A minibinder against a bacterial radical SAM core domain-containing protein

The starting design is a 65-residue minibinder with four strands and a helix, and it meets its target, a bacterial radical SAM core domain-containing protein, mostly through the strands. Nothing here was made or measured; all structures and outcomes are computed.

Target sequence: MTARDQTLSIRNHDRDLAGLTYVYPVLSRRAGGVSVGINLNPNNACNWHCAYCQVPGLVRGRAPEIDLSLLEAELSDFLHALVEGDYLERHVPEGLRVVRDIAFSGNGEPTSAAAFPEVVSLVVRLRDAVGLGREVPLRLITNGSLIGQARVREGLRRLGEAGGEVWFKVDAGTQASIERINGVSLDPDVVARNLTVSAGLCTTWVQTCMFRWDGASPPGEDIDAYIELLMRAGPERIAGVLLYGIARPSMQPEAVHLAPLDEVELEAIAAKVRKKGLMVRISP

Starting design: SRRYRIYIEEFLGFIFLIVEFPRGRFDPGLVESVMDELRRAGRDFRVITRQSPDGDFYVIFIFRR

Folding the sequences together gives this model.
Amino acid sequence: MTARDQTLSIRNHDRDLAGLTYVYPVLSRRAGGVSVGINLNPNNACNWHCAYCQVPGLVRGRAPEIDLSLLEAELSDFLHALVEGDYLERHVPEGLRVVRDIAFSGNGEPTSAAAFPEVVSLVVRLRDAVGLGREVPLRLITNGSLIGQARVREGLRRLGEAGGEVWFKVDAGTQASIERINGVSLDPDVVARNLTVSAGLCTTWVQTCMFRWDGASPPGEDIDAYIELLMRAGPERIAGVLLYGIARPSMQPEAVHLAPLDEVELEAIAAKVRKKGLMVRISP
Amino acid sequence: SRRYRIYIEEFLGFIFLIVEFPRGRFDPGLVESVMDELRRAGRDFRVITRQSPDGDFYVIFIFRR
């Protein structure tokens, strides 16, 4: 099938001229294996505009309509090539020849896809059909802001039933800081409730990015508010915190304000969170 | 240590040009340079970004062989 033939199909879009729409590999020598990525936002649209975002050409919006037949074809071909083909043998050192996970991660907010629950079911079915099973976890990286929608909760429920996990973004605990950092007006109490709901439906980690703004580390008051948000959400329900700094620079106009925290500063924040009974992993 | 790694994977008739940035090393100028080079070569491509929990950032350029 040529790119021209795909343009004539009602299901095919001109953007398919660049190749694969949804599925991509990441070989991580440090993590040990291949992560299969699923980008539900090929239009680079996210409902947030995070100061630290690395997406070139990020726009506000939601995922496009997902072509489930195309996603199925892409993911099926990809998984069969990884599991039954010789790709891992040819390109991956012995000892790293594993599929580590399948991750909903890419150029926007995956839960903004209207068909998100159906996507989760499709991915679970294809993983299981090639014999990978639950030992290859499904991971959702999400800002969590759309969990008030029944379809998003249903997608999370399906993810949880399949043994998957959620990495739920929380970068700040005050409305002012959330607005500055994530580009949205959100009540921290709503964020806490959404985090609680996520943790009730699926294993949930908190993913947190900490950084300097105009040379200043986060004030103690902001760190305290962040921790209070986590405590309101129910720390016993949360698997832990994945704490990391930013890449410098970001792809967003705010990049001029941002600088990374050093390791001592990140460890100090982690220590405060650990005192409240939460596990913290720092990414160096 | 390294500022970045570039590697190429070929899969299902597509080239994946992957730029791996260690934590703190993301370089948007390099990303723009790769896009410009692909455009000058007349390539249609997609760009995907991925952040790992290790703090590494990946920019993946996808185009046909």
């Amino acid at each position: 099938m040529t790119a021209r033939d795909q343009t004539l199909s009602i299901r095919n879009h001109d953007r398919d001229l660049a190749g694969l729409t949804y599925v991509y590999p990441v070989l991580s020598r440090r993590a040990g294996g291949v992560s299969v990525g699923i980008n539900l936002n090929p239009n680079n649209a996210c409902n947030w505009h995070c100061a630290y975002c690395q997406v070139p050409g990020l726009v506000r919006g939601r995922a496009p309509e997902i072509d489930l037949s195309l996603l199925e074809a892409e993911l099926s071909d990809f998984l069969h090539a990884l599991v039954e083909g010789d790709y891992l043998e040819r390109h991956v050192p012995e000892g790293l020849r594993v599929v580590r996970d399948i991750a909903f991660s890419g150029n926007g907010e995956p839960t903004s896809a209207a068909a998100f629950p159906e996507v989760v079911s499709l991915v679970v079915r294809l993983r299981d059909a090639v014999g990978l099973g639950r030992e290859v976890p499904l991971r959702l990286i999400t800002n969590g802001s759309l969990i008030g929608q029944a379809r998003v909760r249903e997608g999370l429920r399906r993810l949880g039933e399949a043994g998957g996990e959620v990495w739920f973004k929380v970068d700040a605990g005050t409305q002012a800081s959330i607005e500055r950092i994530n580009g949205v007006s959100l009540d921290p109490d709503v964020v806490a409730r959404n985090l609680t709901v996520s943790a009730g439906l699926c294993t949930t980690w908190v993913q947190t990015c900490m950084f300097r703004w105009d040379g200043a580390s986060p004030p103690g008051e902001d760190i305290d508010a962040y921790i209070e948000l986590l405590m309101r959400a129910g720390p016993e329900r949360i698997a832990g915190v994945l704490l990391y700094g930013i890449a410098r620079p970001s792809m967003q106009p705010e990049a001029v304000h941002l600088a990374p925290l050093d390791e001592v500063e990140l460890e100090a924040i982690a220590a405060k969170v650990r005192k409240k009974g939460l596990m913290v992993r720092i990414s160096p | 240590s390294r500022r970045y790694r570039i590697y190429i994977e070929e899969f299902l008739g597509f080239i994946f040009l992957i730029v791996e940035f260690p934590r703190g090393r993301f370089d948007p100028g390099l990303v723009e340079s790769v896009m410009d080079e692909l455009r000058r070569a007349g390539r249609d491509f997609r760009v995907i970004t991925r952040q790992s929990p290790d703090g590494d950032f990946y920019v993946i350029f996808i185009f046909r062989r």

The binder's first two strands lay F11 and F16 against a hydrophobic patch around target P25, F78 and Y87. Its third strand runs along the target loop containing N107, while binder D56 forms a salt bridge with target R30. Edited positions always belong to the binder.

Trial 1 combines I48M and F57L. In the third strand, I48 rests against target Y24 and N39; in the fourth, F57 contacts target Q54 and A247. Predicted binding is about the same, so the starting design stays. Methionine keeps the isoleucine's partners and leucine retains only Q54, suggesting that both sites accept some change of hydrophobic shape.

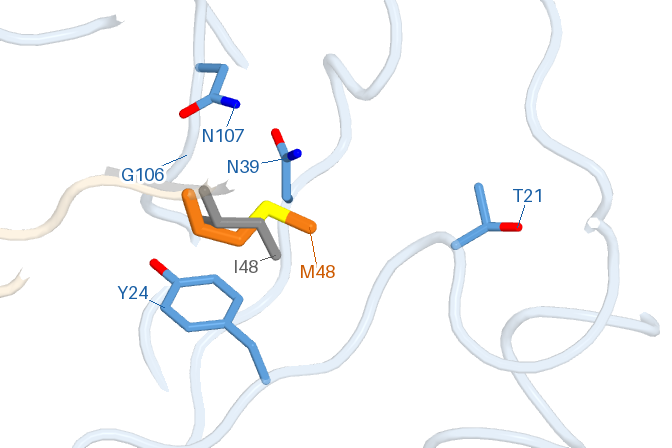
I48M near target Y24 and N39, with the old side chain gray, the new one orange and target residues blue. Each close-up shows one of several predicted models, with close polar atoms joined by dashes; the description keeps to bonds found in a majority of the models.

Trial 2 is P28T, in the helix, where the proline touches target P249 and M251. The result is expected to be a comparable binder and is set aside. The pose shifts and threonine contacts only M251, so the proline ring seems dispensable.

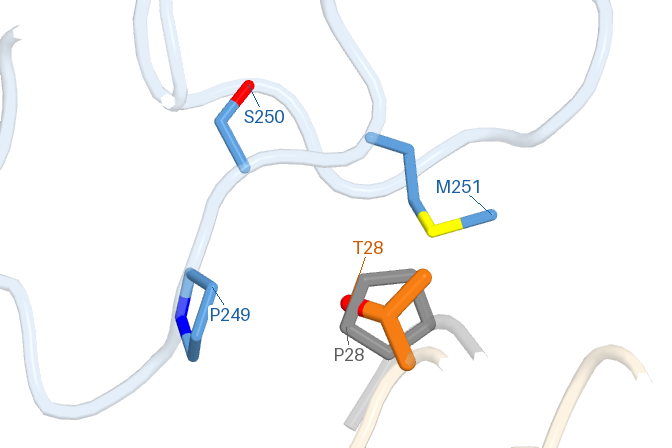
P28T beside target P249, S250 and M251.

Trial 3 edits the fourth strand with D56E and Y58N. D56 pairs with target R30, and Y58 lies on target V26. Expected binding hardly moves, and neither edit is kept. Glutamate finds no steady partner and asparagine only grazes V26, so the old contacts may contribute little in this design.

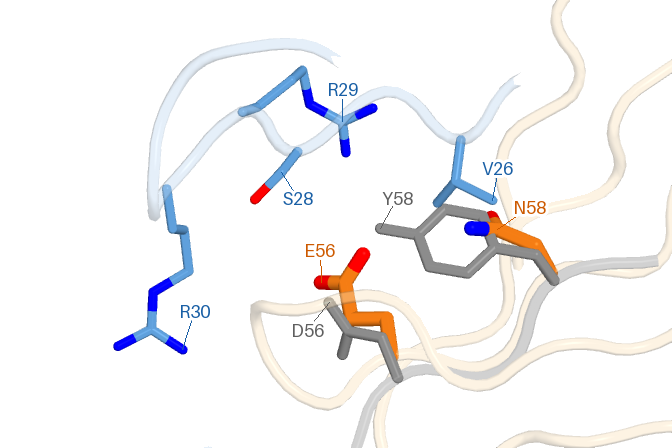
D56E and Y58N with target V26, S28, R29 and R30.

Trial 4 is R50H, in the third strand, where the arginine leans on target Y24 and hydrogen-bonds to target S35. This design is expected to be a much stronger binder and becomes the best design so far. Histidine hydrogen-bonds to Y24 and nestles among target Y24, V26 and S105. New backbone hydrogen bonds also join binder T49 to target G106 and binder G24 to target A247. A compact polar ring probably fits here better than a long charged chain, letting the strand settle against the target.

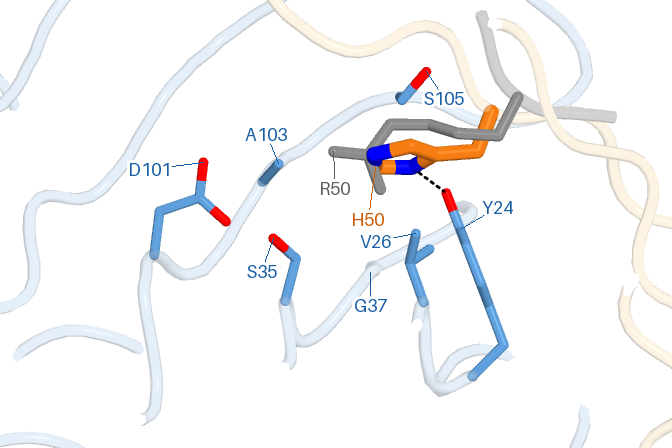
R50H among target Y24, V26, S35 and S105.

Trial 5 brings E10P and I62Q. In the first strand, E10 just brushes target Y87; in the fourth, I62 touches target G19. The pair is expected to make a stronger binder, and both edits are carried forward. Proline has only glancing contact with target Y87 and H91, whereas glutamine lies against target G19 and L20 and hydrogen-bonds to the L20 backbone. An amide suits an exposed loop backbone, but this trial cannot divide the credit between the edits.

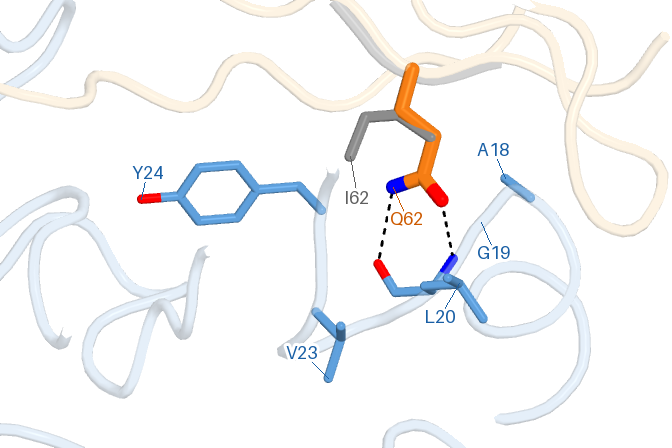
I62Q next to target G19 and L20.

Trial 6 reverses a loop charge with D44R. The aspartate is in marginal contact with target R15 and A18. Predicted binding is level with the best design so far, which stays. Arginine merely skims target L17 and A18, so the position is probably too peripheral for charge to matter.

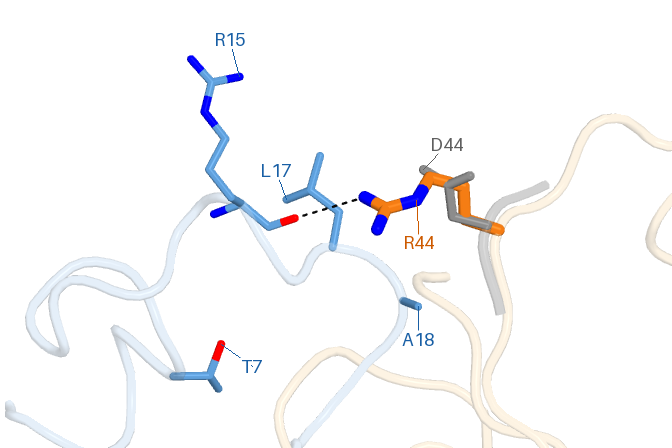
D44R near target R15, L17 and A18.

Trial 7 is R23Q. This loop arginine contacts target S283 and P284 and hydrogen-bonds to S283, while sitting near the like charge of target R30. The variant is expected to be neither a stronger nor a weaker binder, and it is dropped. Glutamine makes little contact with any of them, so relief from repulsion may offset the lost interactions.

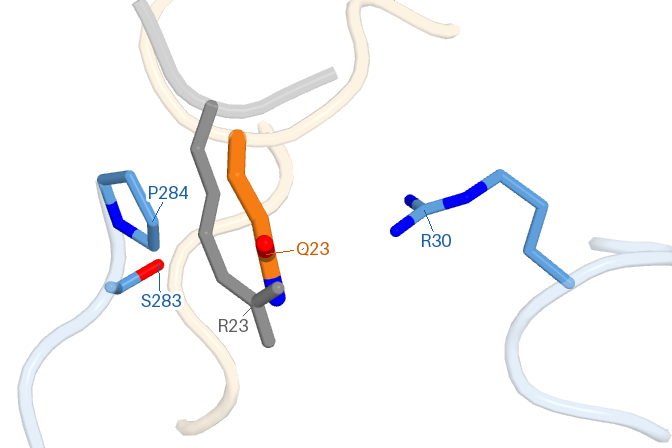
R23Q with target R30, S283 and P284.

Trial 8 changes the third strand with T49V and Q51P. T49 touches target V55 and hydrogen-bonds to target G106 and N107 through both backbone and side chain. Q51 bonds to target S105 through its backbone and to target Y244 through its side chain. The design is expected to be a weaker binder, and both edits are discarded. Valine keeps the backbone bonds and adds contact with target Q54, but lacks the hydroxyl. Proline, with no backbone NH or side-chain amide, loses the glutamine's bonds and sits loosely near target S105 and I141. Proline in a bonded strand is the likelier culprit, though either edit could contribute.

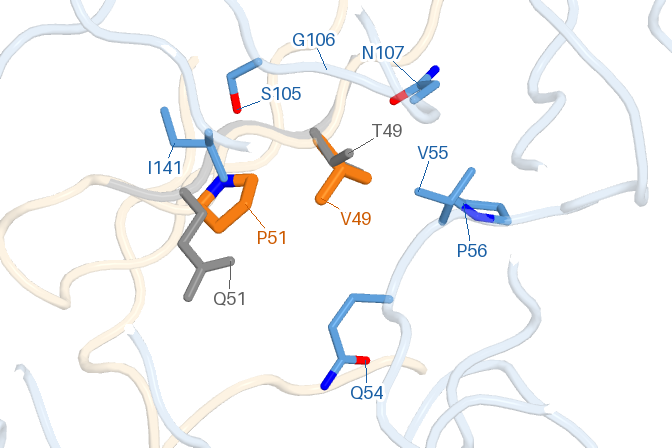
T49V and Q51P with target Q54, V55, S105, G106, N107 and I141.

Trial 9 pairs E9R with F16Y. In the first strand, E9 lies against target L27, Y87 and H91, hydrogen-bonding to the latter two; in the second, F16 sits on target Y24 and P25. A much weaker binder is expected, so the best design so far stands. Arginine is left with a hydrogen bond to the H91 backbone, while tyrosine keeps the phenylalanine's contacts. A positive charge may sit badly beside this hydrophobic patch, or the added hydroxyl may be hard to accommodate; the two effects are not separated.

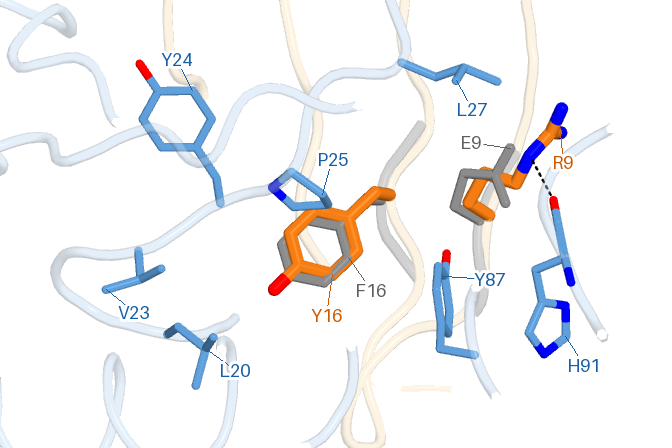
E9R and F16Y with target Y24, P25, L27, Y87 and H91.

Trial 10 is G42E, at a loop glycine with no lasting target contact. Predicted binding is essentially unchanged, and the glycine stays. Glutamate finds no stable partner either, as fits a position outside the interface.

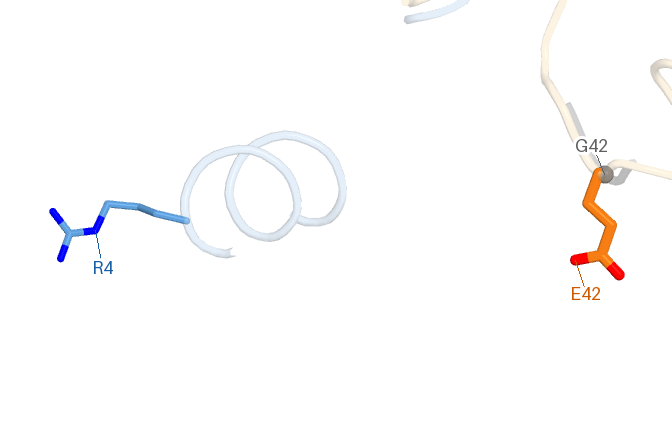
G42E with target R4.

Trial 11 is Q62T, replacing the glutamine that contacts target G19 and L20 and bonds to the L20 backbone. This is expected to give a weaker binder and is not adopted. Threonine touches only G19. Like the original isoleucine it is branched and makes no bond to L20, which suggests that this site needs both reach and a polar tip.

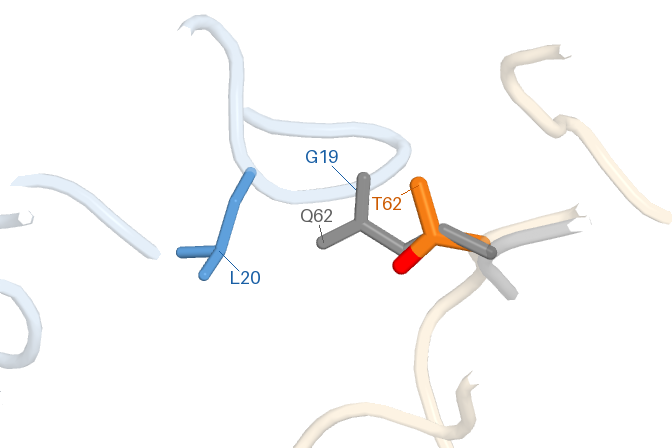
Q62T beside target G19 and L20.

Trial 12 combines R46I and D56E. R46, in the third strand, hydrogen-bonds to the backbone of target L20, and D56 pairs with target R30. The design is expected to be a binder of similar strength, so neither edit goes forward. Isoleucine trades the hydrogen bond for nonpolar contact with target A18 and G19, apparently an even exchange, and this time glutamate preserves the salt bridge.

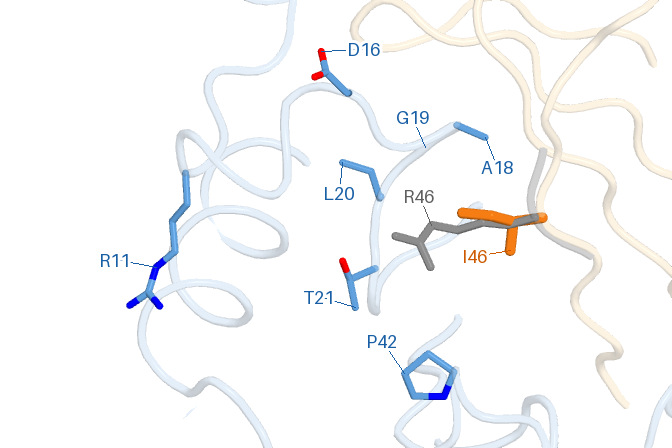
R46I near target A18, G19 and L20.

Trial 13 makes R46L and I48W, replacing the arginine bonded to the target L20 backbone and the isoleucine against target Y24 and N39. The result is expected to be a far weaker binder and is set aside. Leucine touches target G19, and tryptophan spreads across target T21, Y22, Y24 and N39. Further along, binder Q51 and D54 lose hydrogen bonds to target Y244 and S283. Since isoleucine at 46 and methionine at 48 were tolerated in other pairs, the bulky tryptophan may be displacing the strand, although it was not tried alone.

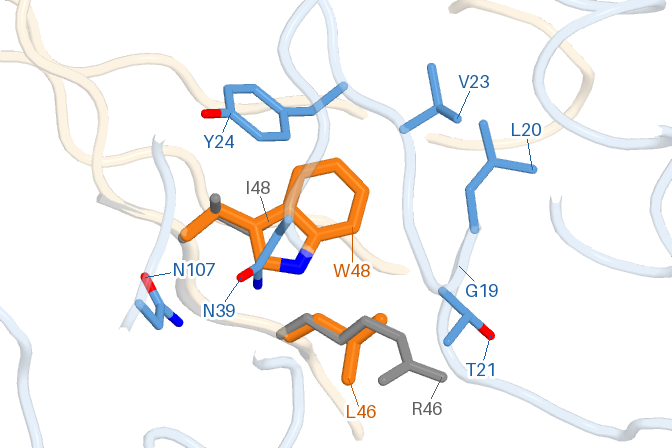
R46L and I48W with target G19, T21, Y24 and N39.

Trial 14 is E9F, replacing the glutamate that lies by target L27 and hydrogen-bonds to target Y87 and H91. This design is expected to be a stronger binder and becomes the best design so far. Phenylalanine gives up those bonds and settles against target P25, L27, F78 and Y87, while binder F11, L12 and F14 shed some contacts. An aromatic ring probably suits this hydrophobic patch better than either charged residue tried here.

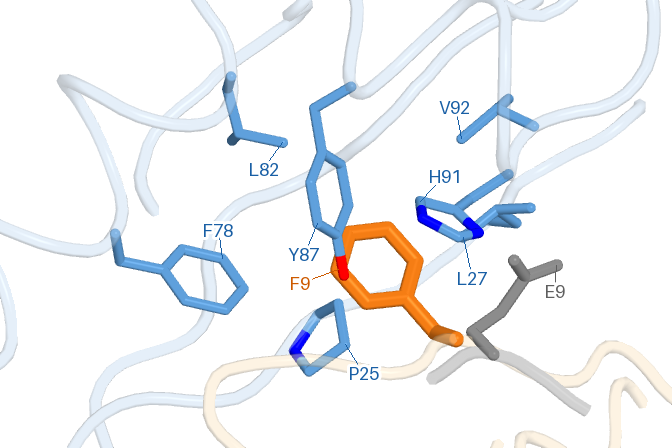
E9F among target P25, L27, F78, Y87 and H91.

Trial 15 makes T49V alone, at the threonine that touches target V55 and bonds to target G106 and N107. No real change in binding is expected, and threonine stays. Valine keeps the backbone bonds and contacts target Q54 and V55. The hydroxyl thus seems optional, which points to Q51P as the main cost in trial 8, though the surrounding design has since changed.

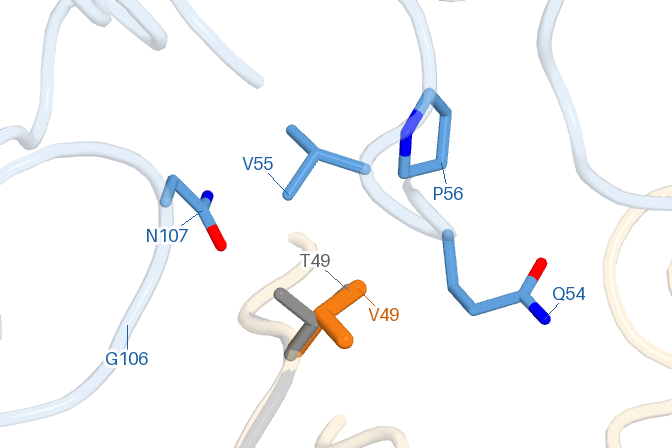
T49V with target Q54, V55, G106 and N107.

Trial 16 is F57T, where the fourth-strand ring lies against target Q54 and Y244. The variant is expected to be an equally strong binder and is not kept. Threonine loses Y244 but touches and hydrogen-bonds to Q54. Together with the earlier leucine, this suggests that an aromatic ring is unnecessary here.

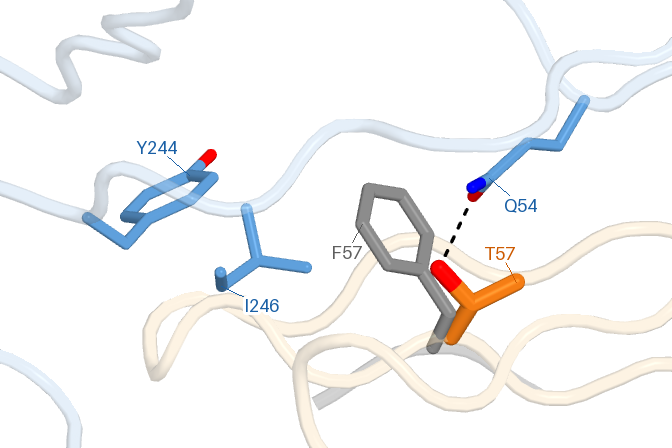
F57T near target Q54, Y244 and I246.

The best design overall comes from trial 14 and carries E9F, E10P, R50H and I62Q. It is expected to be a much stronger binder than the start, and its interface is predicted with confidence.

Final design: SRRYRIYIFPFLGFIFLIVEFPRGRFDPGLVESVMDELRRAGRDFRVITHQSPDGDFYVIFQFRR

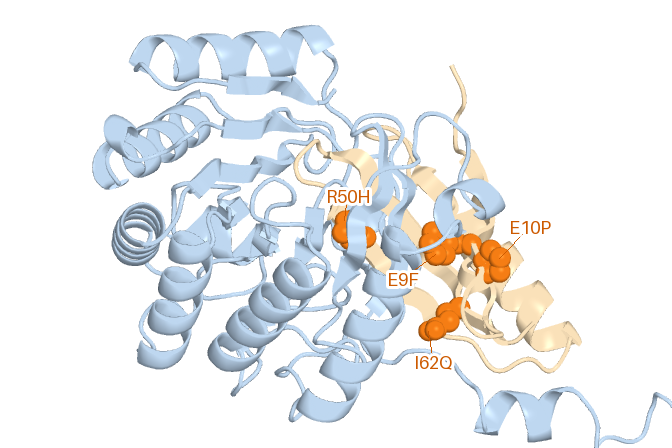
The whole final complex, with the target pale blue, the binder pale orange and side chains that differ from the start as orange spheres.

For this target, the predictions favor a binder whose third strand keeps backbone hydrogen bonds to target S105, G106 and N107. Along it they favor a medium-sized hydrophobic residue at 48, threonine or valine at 49, histidine at 50 against target Y24 and V26, and glutamine at 51. They also favor phenylalanine at binder position 9, joining the existing F11 and F16 on the patch around target P25, F78 and Y87, and glutamine at 62 to reach the target L20 backbone. Binder positions 23, 28, 42, 44 and 57 tolerate the changes tried. The predictions argue against threonine at 62 and, less certainly because these came in paired edits, against proline at 51, tryptophan at 48, and arginine at 9 together with tyrosine at 16.